# Stepwise Redesign of a Minibinder Against a DUF3764 Domain-Containing Protein

## The target and its site

The target was a DUF3764 domain-containing protein from a Deltaproteobacteria bacterium, a family named for a domain of unknown function. The sequence used may be one domain of a longer protein.

Target sequence: MKILASAKITKGWDHWKSVFESDRHKQIRSDAGVDVVGYGYHPETGRAYVVQEVVSMETMQKVMVENQNALDEVGVDMSTMQMIPLEG

The binder was a 67-residue minibinder that met the target through two helices, helix 1 and helix 2.

Starting binder sequence: MKKLTLKQLKEAVEHLINQIANKVEYGEENGKSLEEVEKETKGILEMLLELYKEIKEREKKEKGEKQ

Modelled complex:
């Protein structure tokens, strides 16, 4: 299923991109069955937006719980996290 | 029509993501339902997926040519 995931970034956009594109984070997503379609920055809200293919919403929530250190490294405020299904 | 470069395709993806973000934020500010926002973003998502497919095909060809 495709989702739009978003959250406010806390360490800047250049940092977010560098960590998100790192081999370690690519491996985490590959292991979880996540396929990233694209990402961008929304400056009016300070949020990063990611369109991605995931196994299920439940699986994605589990992946985020299991990889909280990775989310901290990329610099997102988890209290602002939103996931919106895009097909419907 | 001229063919976009791989860099230009990736820039177009980022732009389309920003357009989706704008539609989502506007819908939330104006009380639109998720269904309504999904309908408004569907055309943008379709363009995004077409660009994504093209990017993946070009990246696959580049890797295959290097083998």
């Amino acid at each position: 299923m495709k989702i739009l995931a978003s959250a406010k970034i806390t360490k800047g956009w250049d940092h977010w991109k560098s960590v998100f594109e790192s081999d370690r984070h690519k491996q985490i997503r590959s292991d979880a069955g996540v396929d990233v379609v694209g990402y961008g920055y929304h400056p009016e809200t300070g949020r990063a937006y990611v369109v991605q293919e995931v196994v299920s919403m439940e699986t994605m929530q589990k992946v985020m719980v299991e990889n909280q250190n990775a989310l901290d490294e990329v610099g997102v405020d988890m209290s602002t996290m939103q996931m919106i299904p895009l097909e419907g | 029509m001229k063919k976009l470069t791989l860099k230009q395709l990736k820039e177009a993806v980022e732009h389309l993501i920003n357009q989706i973000a704008n539609k989502v934020e506007y819908g939330e500010e104006n009380g639109k339902s998720l269904e309504e926002v999904e309908k408004e973003t569907k055309g943008i998502l379709e363009m995004l997926l077409e660009l994504y497919k093209e990017i993946k095909e070009r990246e696959k060809k580049e890797k295959g040519e290097k083998q």

No laboratory measurements were made: structures and binding outcomes alike are computational predictions.

The site centered on target strands. Val36, Val37, Gly38, Tyr39, Gly40, Tyr41 and His42 formed one long edge, with Tyr49 and Val51 beside it. Asp35 added a negative charge at one end, and Glu44 lay in a loop beyond the other. A greasy patch of Leu4, Ile84 and Leu86 completed the surface.

In the starting design, the binder's Ile17 lay on Gly38, Tyr39, Gly40, Tyr49 and Val51 of the target. Leu48 and Leu49 of helix 2 covered target Val37, and Leu34 and Leu45 reached target Ile84 and Leu86. Each step below was made on the running best, the best design so far.

## N22D

The first swap was N22D in helix 1. The binder's Asn22 hydrogen-bonded to target His42.

The calculation scored the variant level with the running best, so the starting design was kept. Asp22 held the hydrogen bond to His42 but sat close to target Glu44, another negative charge. The retained bond and this mild repulsion may have offset each other.

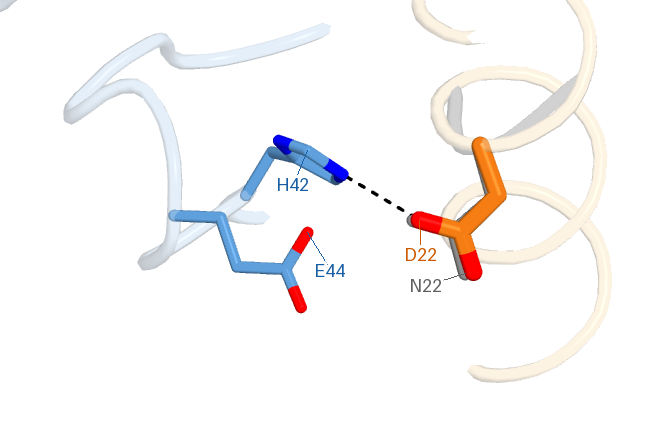
N22D near target His42 and Glu44, with the old side chain in gray, the new one in orange and the target's residues in blue. Here and below, any dashes link polar atoms that lie close in one sampled model; the text goes by what most predictions agree on, which may be fewer bonds.

## L4Y, V13R and Y52H

This step combined three swaps. The binder's Leu4, in a loop, had no steady contact with the target. Val13 in helix 1 only grazed target Val37 and Gly38. Tyr52 in helix 2 hydrogen-bonded to target Asp35 and lay against Val36 and Val37.

The trio was predicted to bind better and became the running best. Tyr4 still made no steady contact, while Arg13 now rested on target Gly38. His52 kept the hydrogen bond to Asp35, gained one to the backbone of Val37 and still packed against Val37. Ile17 lost its contact with Gly40. A polar ring that can also carry positive charge plausibly suits a site beside Asp35, but the step cannot divide the credit among the three swaps.

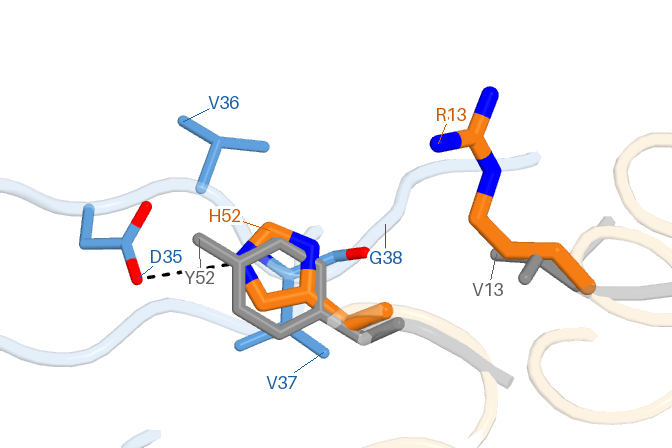
Y52H and V13R near target Asp35, Val36, Val37 and Gly38.

## E14Q, I17V and E25D

Three helix 1 swaps came next. The binder's Glu14 touched target Gly40. Ile17 packed against Gly38, Tyr39, Tyr49 and Val51, and Glu25 hydrogen-bonded to Tyr49 while resting on Thr45.

The combination was disfavored by the calculation and was dropped. Gln14 formed a hydrogen bond to the backbone of target Tyr39, but Val17 kept only Gly38 and Tyr39, and Asp25 lost steady contact altogether. Arg13, Ile20 and Ala21 also lost contacts, while Ile20, Val24 and Glu38 gained some with Ile84 or Leu86. Aspartate is shorter than glutamate, which may be why position 25 lost its reach; which swap did the harm remains open.

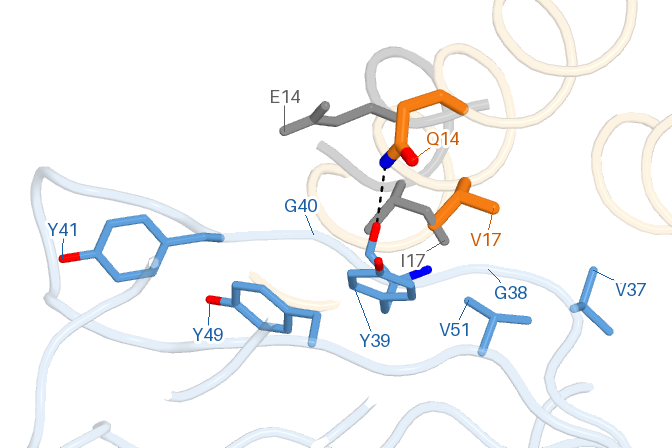
I17V and E14Q near target Val37, Gly38, Tyr39, Gly40, Tyr41, Tyr49 and Val51.

## N18Q

The binder's Asn18, in helix 1, made only slight contact with target Tyr41, His42 and Pro43. It was replaced by the longer glutamine.

The swap was predicted to be harmless, with no real change in score, and the running best stood. Gln18 formed a hydrogen bond to the backbone of Tyr41. The contacts do not explain why this brought no gain.

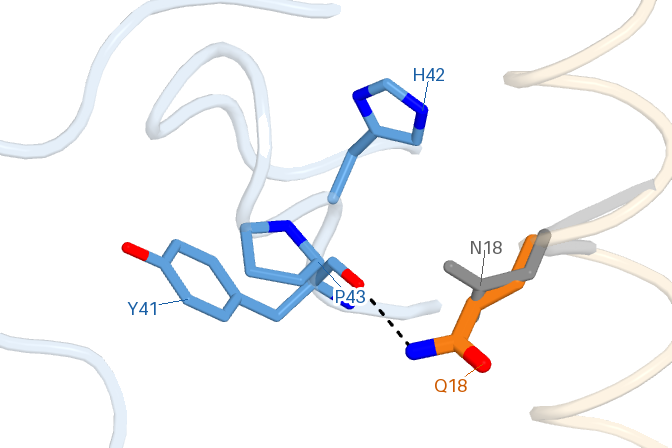
N18Q near target Tyr41, His42 and Pro43.

## H52F

This step returned to helix 2. The binder's His52 hydrogen-bonded to target Asp35 and to the backbone of Val37, and packed against Val37.

H52F was predicted to bind far worse, and the running best was unchanged. The model could not place the variant on the target with confidence, so no new contacts can be described. Phenylalanine keeps an aromatic ring but cannot form side-chain hydrogen bonds, and losing the polar link to Asp35 probably contributed.

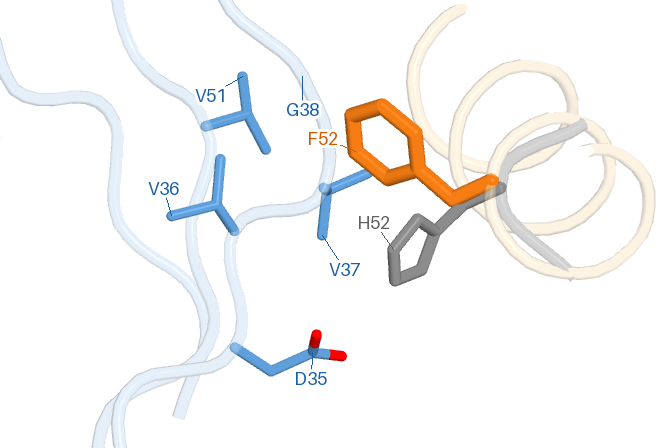
H52F near target Asp35, Val36, Val37, Gly38 and Val51, with the variant laid onto the earlier design's pose.

## R13Q, I17R and A21S

Three helix 1 positions changed together. The binder's Arg13 rested on target Gly38, Ile17 on Gly38, Tyr39, Tyr49 and Val51, and Ala21 on His42 and Tyr49.

The set was far inferior by the score and was not carried forward. Again the predicted complex was too uncertain to read contacts from. Placing a long, charged arginine at position 17, amid largely nonpolar neighbors, is a plausible cause, though the three swaps were not separated.

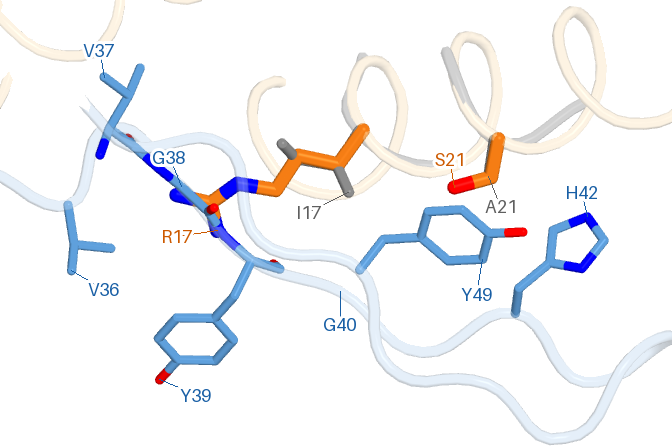
I17R and A21S near target Val36, Val37, Gly38, Tyr39, Gly40, His42 and Tyr49, with the variant laid onto the earlier design's pose.

## A21V

Here Ala21 was changed alone. This small binder residue packed against target His42 and Tyr49.

A21V was predicted to be harmful, and the running best stayed. Val21 touched the same two target residues, and Glu25 gained packing on both. Elsewhere, Arg13 lost Gly38, Ile20 lost Leu4, and Asn22 lost its hydrogen bond to His42. The extra bulk may have shifted the helix slightly, costing contacts along its length.

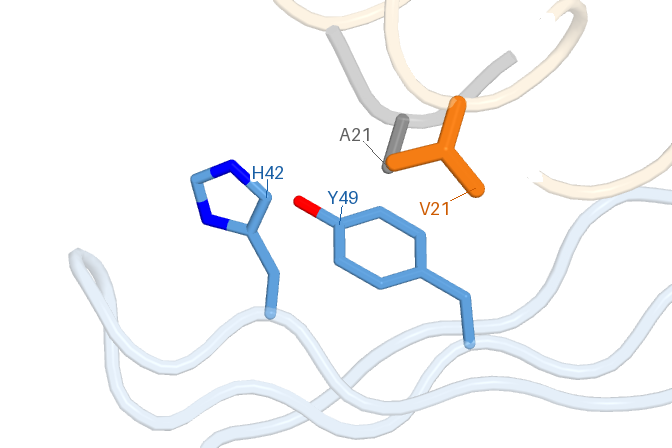
A21V near target His42 and Tyr49.

## N18I, N22H and L34W

The next step spanned both helices. The binder's Asn18 grazed target Tyr41, His42 and Pro43, Asn22 hydrogen-bonded to His42, and Leu34 in helix 2 packed on Ile84 and Pro85.

By the score the result was a tie, and the running best was retained. Ile18 packed broadly on Gly40, Tyr41, His42 and Tyr49, whereas His22 lost steady contact. Trp34 moved to Pro85 and Leu86. Around them, Ile20 exchanged Leu4 for Leu86, Val24 gained Ile84, Glu25 exchanged Thr45 for packing on Tyr49, and Ala21 lost His42. Added greasy contact and lost contacts elsewhere may have balanced.

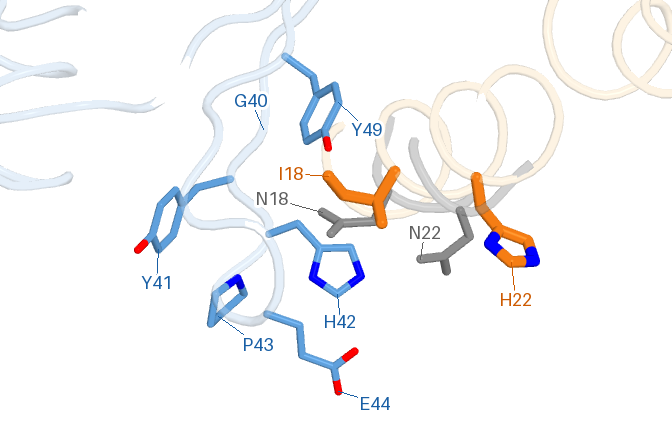
N18I and N22H near target Gly40, Tyr41, His42, Pro43, Glu44 and Tyr49.

## L45Y

In helix 2, the binder's Leu45 packed against target Leu86. Tyrosine took its place.

The variant was predicted to bind worse and was set aside. Tyr45 turned to target Lys2 and Val51 and hydrogen-bonded to Glu53, giving up Leu86, while Leu49 lost its packing on Lys2. Trading a greasy match with Leu86 for more polar surroundings is a likely reason.

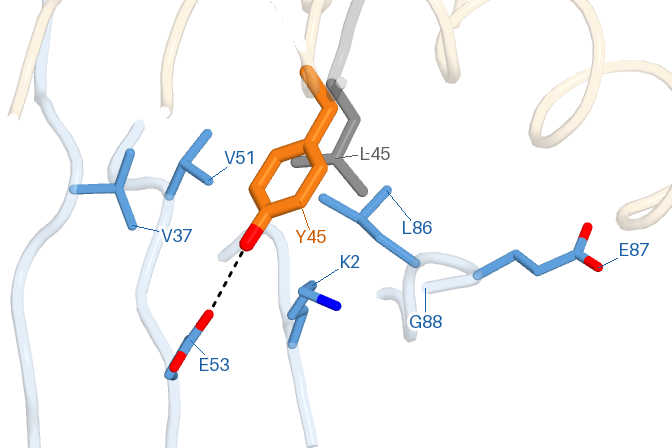
L45Y near target Lys2, Val37, Val51, Glu53, Leu86, Glu87 and Gly88.

## I17T

Position 17 was then changed alone. The binder's Ile17 still packed on target Gly38, Tyr39, Tyr49 and Val51.

I17T was favored by the calculation and became the running best. Thr17 kept Gly38, Tyr39 and Tyr49, lost Val51, and formed a hydrogen bond to the backbone of Tyr39. Arg13 now packed on and hydrogen-bonded to Tyr39, and Asn18 packed on His42. Against this, Ile20 lost Leu4, Ala21 lost His42 and Glu25 lost Thr45. A small side chain with a hydroxyl seems to suit this spot, where it can both pack and hydrogen-bond.

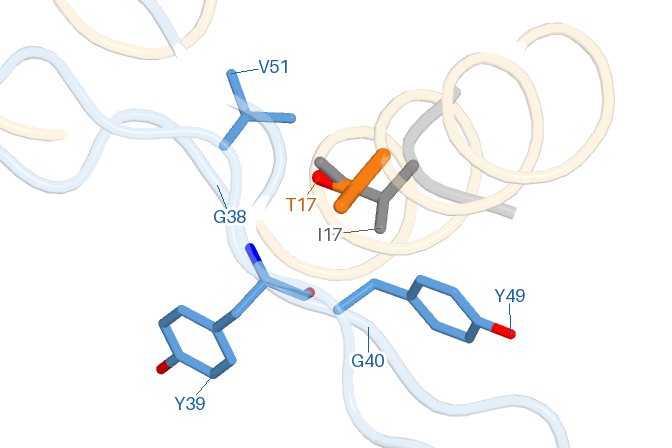
I17T near target Gly38, Tyr39, Gly40, Tyr49 and Val51.

## E38L

The binder's Glu38, in helix 2, packed on target Leu86 and Glu87. It hydrogen-bonded to the backbone of Glu87 but also sat near that residue's like charge.

E38L left the predicted binding essentially where it was, and the running best was kept. Leu38 still packed on Leu86 and Glu87. His52 gained packing on Asp35, and Lys56 a salt bridge with it. Removing both a hydrogen bond and a repulsion may have come out even.

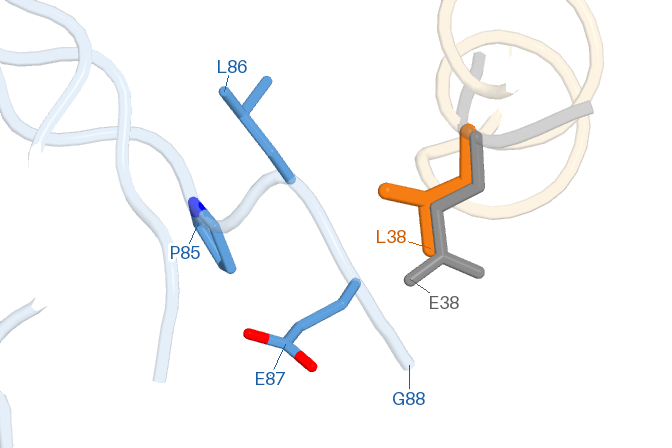
E38L near target Pro85, Leu86, Glu87 and Gly88.

## N22Y

The binder's Asn22 was revisited, its hydrogen bond to target His42 still in place.

N22Y made no appreciable difference by the score, so the running best did not change. Tyr22 only brushed His42, while Leu45 gained packing on Leu86. Asp22 had kept the hydrogen bond and Tyr22 lost it, yet both scored level, which suggests that this bond adds little.

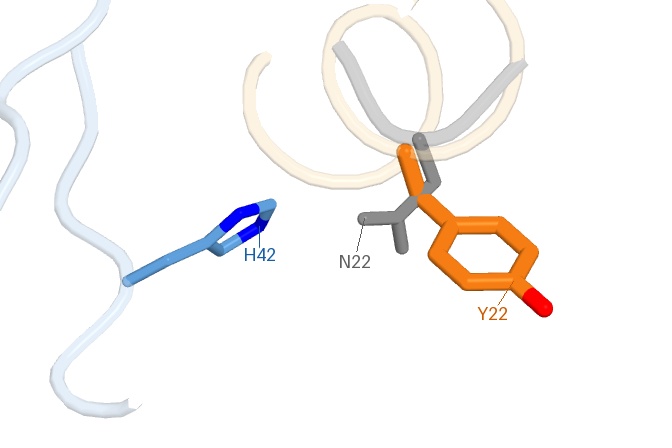
N22Y near target His42.

## E28K, E38L and E57K

This step replaced three acidic residues. The binder's Glu28, late in helix 1, barely met target Ile84. Glu38 had the mixed contacts with Leu86 and Glu87 described above, and Glu57 in helix 2 had no steady contact.

The set was superior by the score and became the running best. Lys28 hydrogen-bonded to target Gln82, Leu38 packed on Leu86 and Glu87, and Lys57 remained without steady contact. Nearby, Lys56 formed a salt bridge with Asp35, Asn22 packed on His42, and Leu45 exchanged Lys2 for Leu86. Ile20 lost Val51, and Val24 lost Ile84. Because E38L alone had scored level, the gain probably needed one or both lysines; the new bond to Gln82 may be part of it.

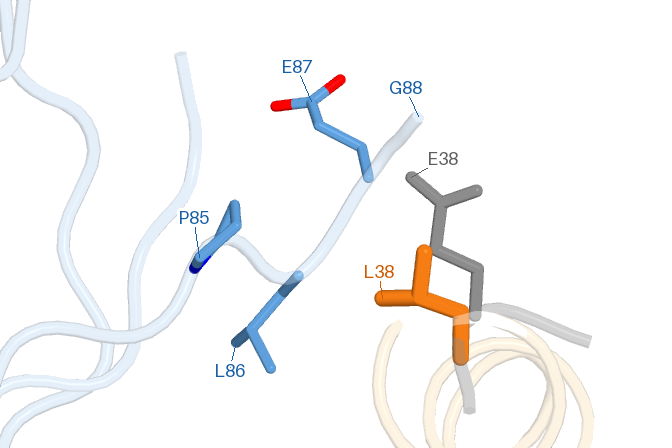
E38L near target Pro85, Leu86, Glu87 and Gly88.

## T41I

The binder's Thr41, in helix 2, made no steady contact with the target. Isoleucine replaced it.

T41I was predicted to be helpful and became the running best. Ile41 itself only skimmed target Leu86. Farther off, Glu14 gained a hydrogen bond to target Trp13 and a salt bridge with Lys17, and Thr17 regained Gly40. Ile20 lost Leu86, and Asn22 lost its contacts with His42. A greasier residue fits the neighborhood of Leu86, but so light a touch does not fully explain the gain.

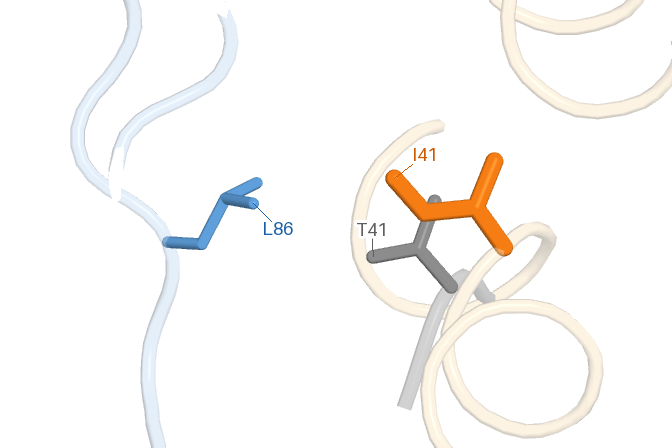
T41I near target Leu86.

## A21S

The binder's Ala21 now packed on target Tyr49 alone. Serine, only slightly larger, was tried in its place.

The calculation found nothing to separate the two, and alanine stayed. Ser21 packed on both His42 and Tyr49. Its small size probably let the helix stay close to the target.

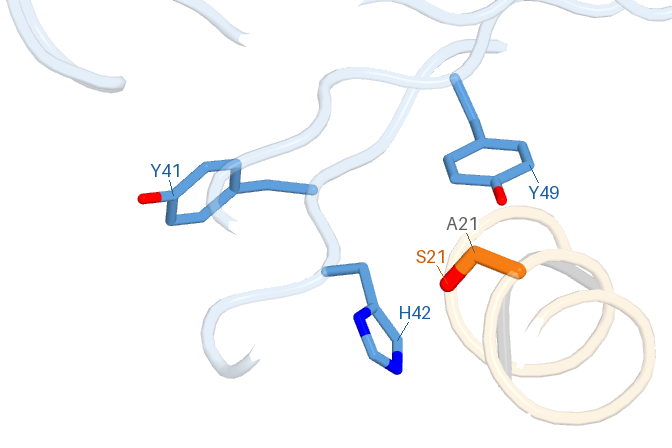
A21S near target Tyr41, His42 and Tyr49.

## R13W, L45R and L48I

Three interface residues changed at once. The binder's Arg13 packed on target Gly38 and Tyr39 and hydrogen-bonded to Tyr39. Leu45 packed on Leu86, and Leu48 on Val37, Gly38 and Val51.

The combination was strongly disfavored by the calculation, and the running best was retained. Trp13 packed on Val37, Gly38 and Tyr39 and hydrogen-bonded to the backbone of Val37. Arg45 kept Leu86 and added a hydrogen bond to the backbone of Glu87. Ile48 held only Val37, and Leu49 lost Val37. Ala21 and Asn22 regained His42, and Lys28 moved away from the like charge of Arg47. The thinner packing from positions 48 and 49 may have hurt, but the contacts do not account for so large a drop.

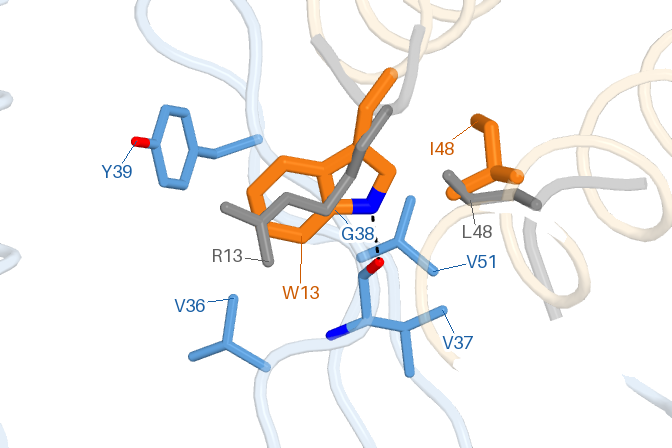
R13W and L48I near target Val36, Val37, Gly38, Tyr39 and Val51.

## The best design overall

The best design was the one reached with T41I. It carried L4Y, V13R, I17T, E28K, E38L, T41I, Y52H and E57K, and it was predicted to bind far better than the starting design.

Best binder sequence: MKKYTLKQLKEAREHLTNQIANKVEYGKENGKSLEEVLKEIKGILEMLLELHKEIKKREKKEKGEKQ

Its modelled interface was confident. Arg13, Glu14 and Thr17 engaged the target around Trp13, Lys17 and the Gly38 to Gly40 strand. Glu25 hydrogen-bonded to Tyr49 and formed a salt bridge with Arg47. On helix 2, Leu48 and Leu49 covered Val37, while His52 and Lys56 both engaged Asp35.

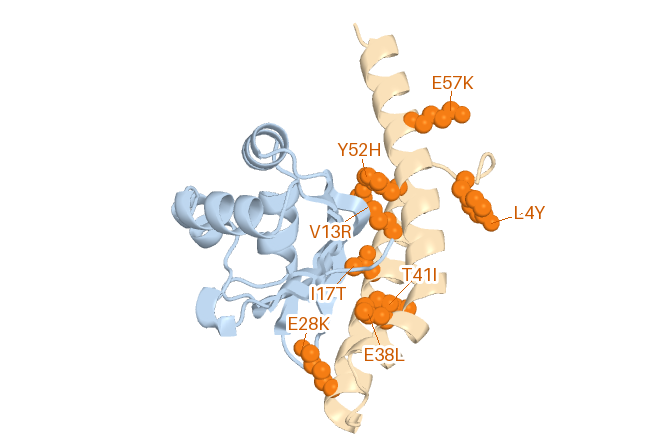
The whole complex of the best design, with the target in pale blue, the binder in pale orange and the side chains that differ from the start as orange spheres.

## What this target wants from a binder

The predictions favor a binder whose first helix lies close to the Gly38 to His42 strand and Tyr49. Position 17 does best with a small side chain that can also hydrogen-bond, as threonine does; arginine there appeared only in a failed combination. Position 21 should stay small: alanine and serine scored alike, and valine was worse. Arginine suits position 13, though its swaps always came with others. Glutamate at position 25 reaches Tyr49, and shortening it was part of a losing set. Positions 18 and 22 tolerated varied residues and offered little to gain.

On the second helix, position 52 calls for a polar ring that can hydrogen-bond to Asp35. Histidine served well, while phenylalanine was strongly disfavored. A lysine at position 56 can add a salt bridge to the same aspartate. Leucine at position 45 suits Leu86 better than tyrosine does, and leucine at position 48 is the safer choice, though its only replacement was tested in company. Near Leu86, greasy residues were harmless at position 38 and helpful at position 41. Lysine at position 28 can reach Gln82, but its own share of the gain was never isolated.

The main things to avoid are added bulk at position 21, loss of hydrogen bonding beside Asp35 and, more tentatively, a long charged side chain at position 17.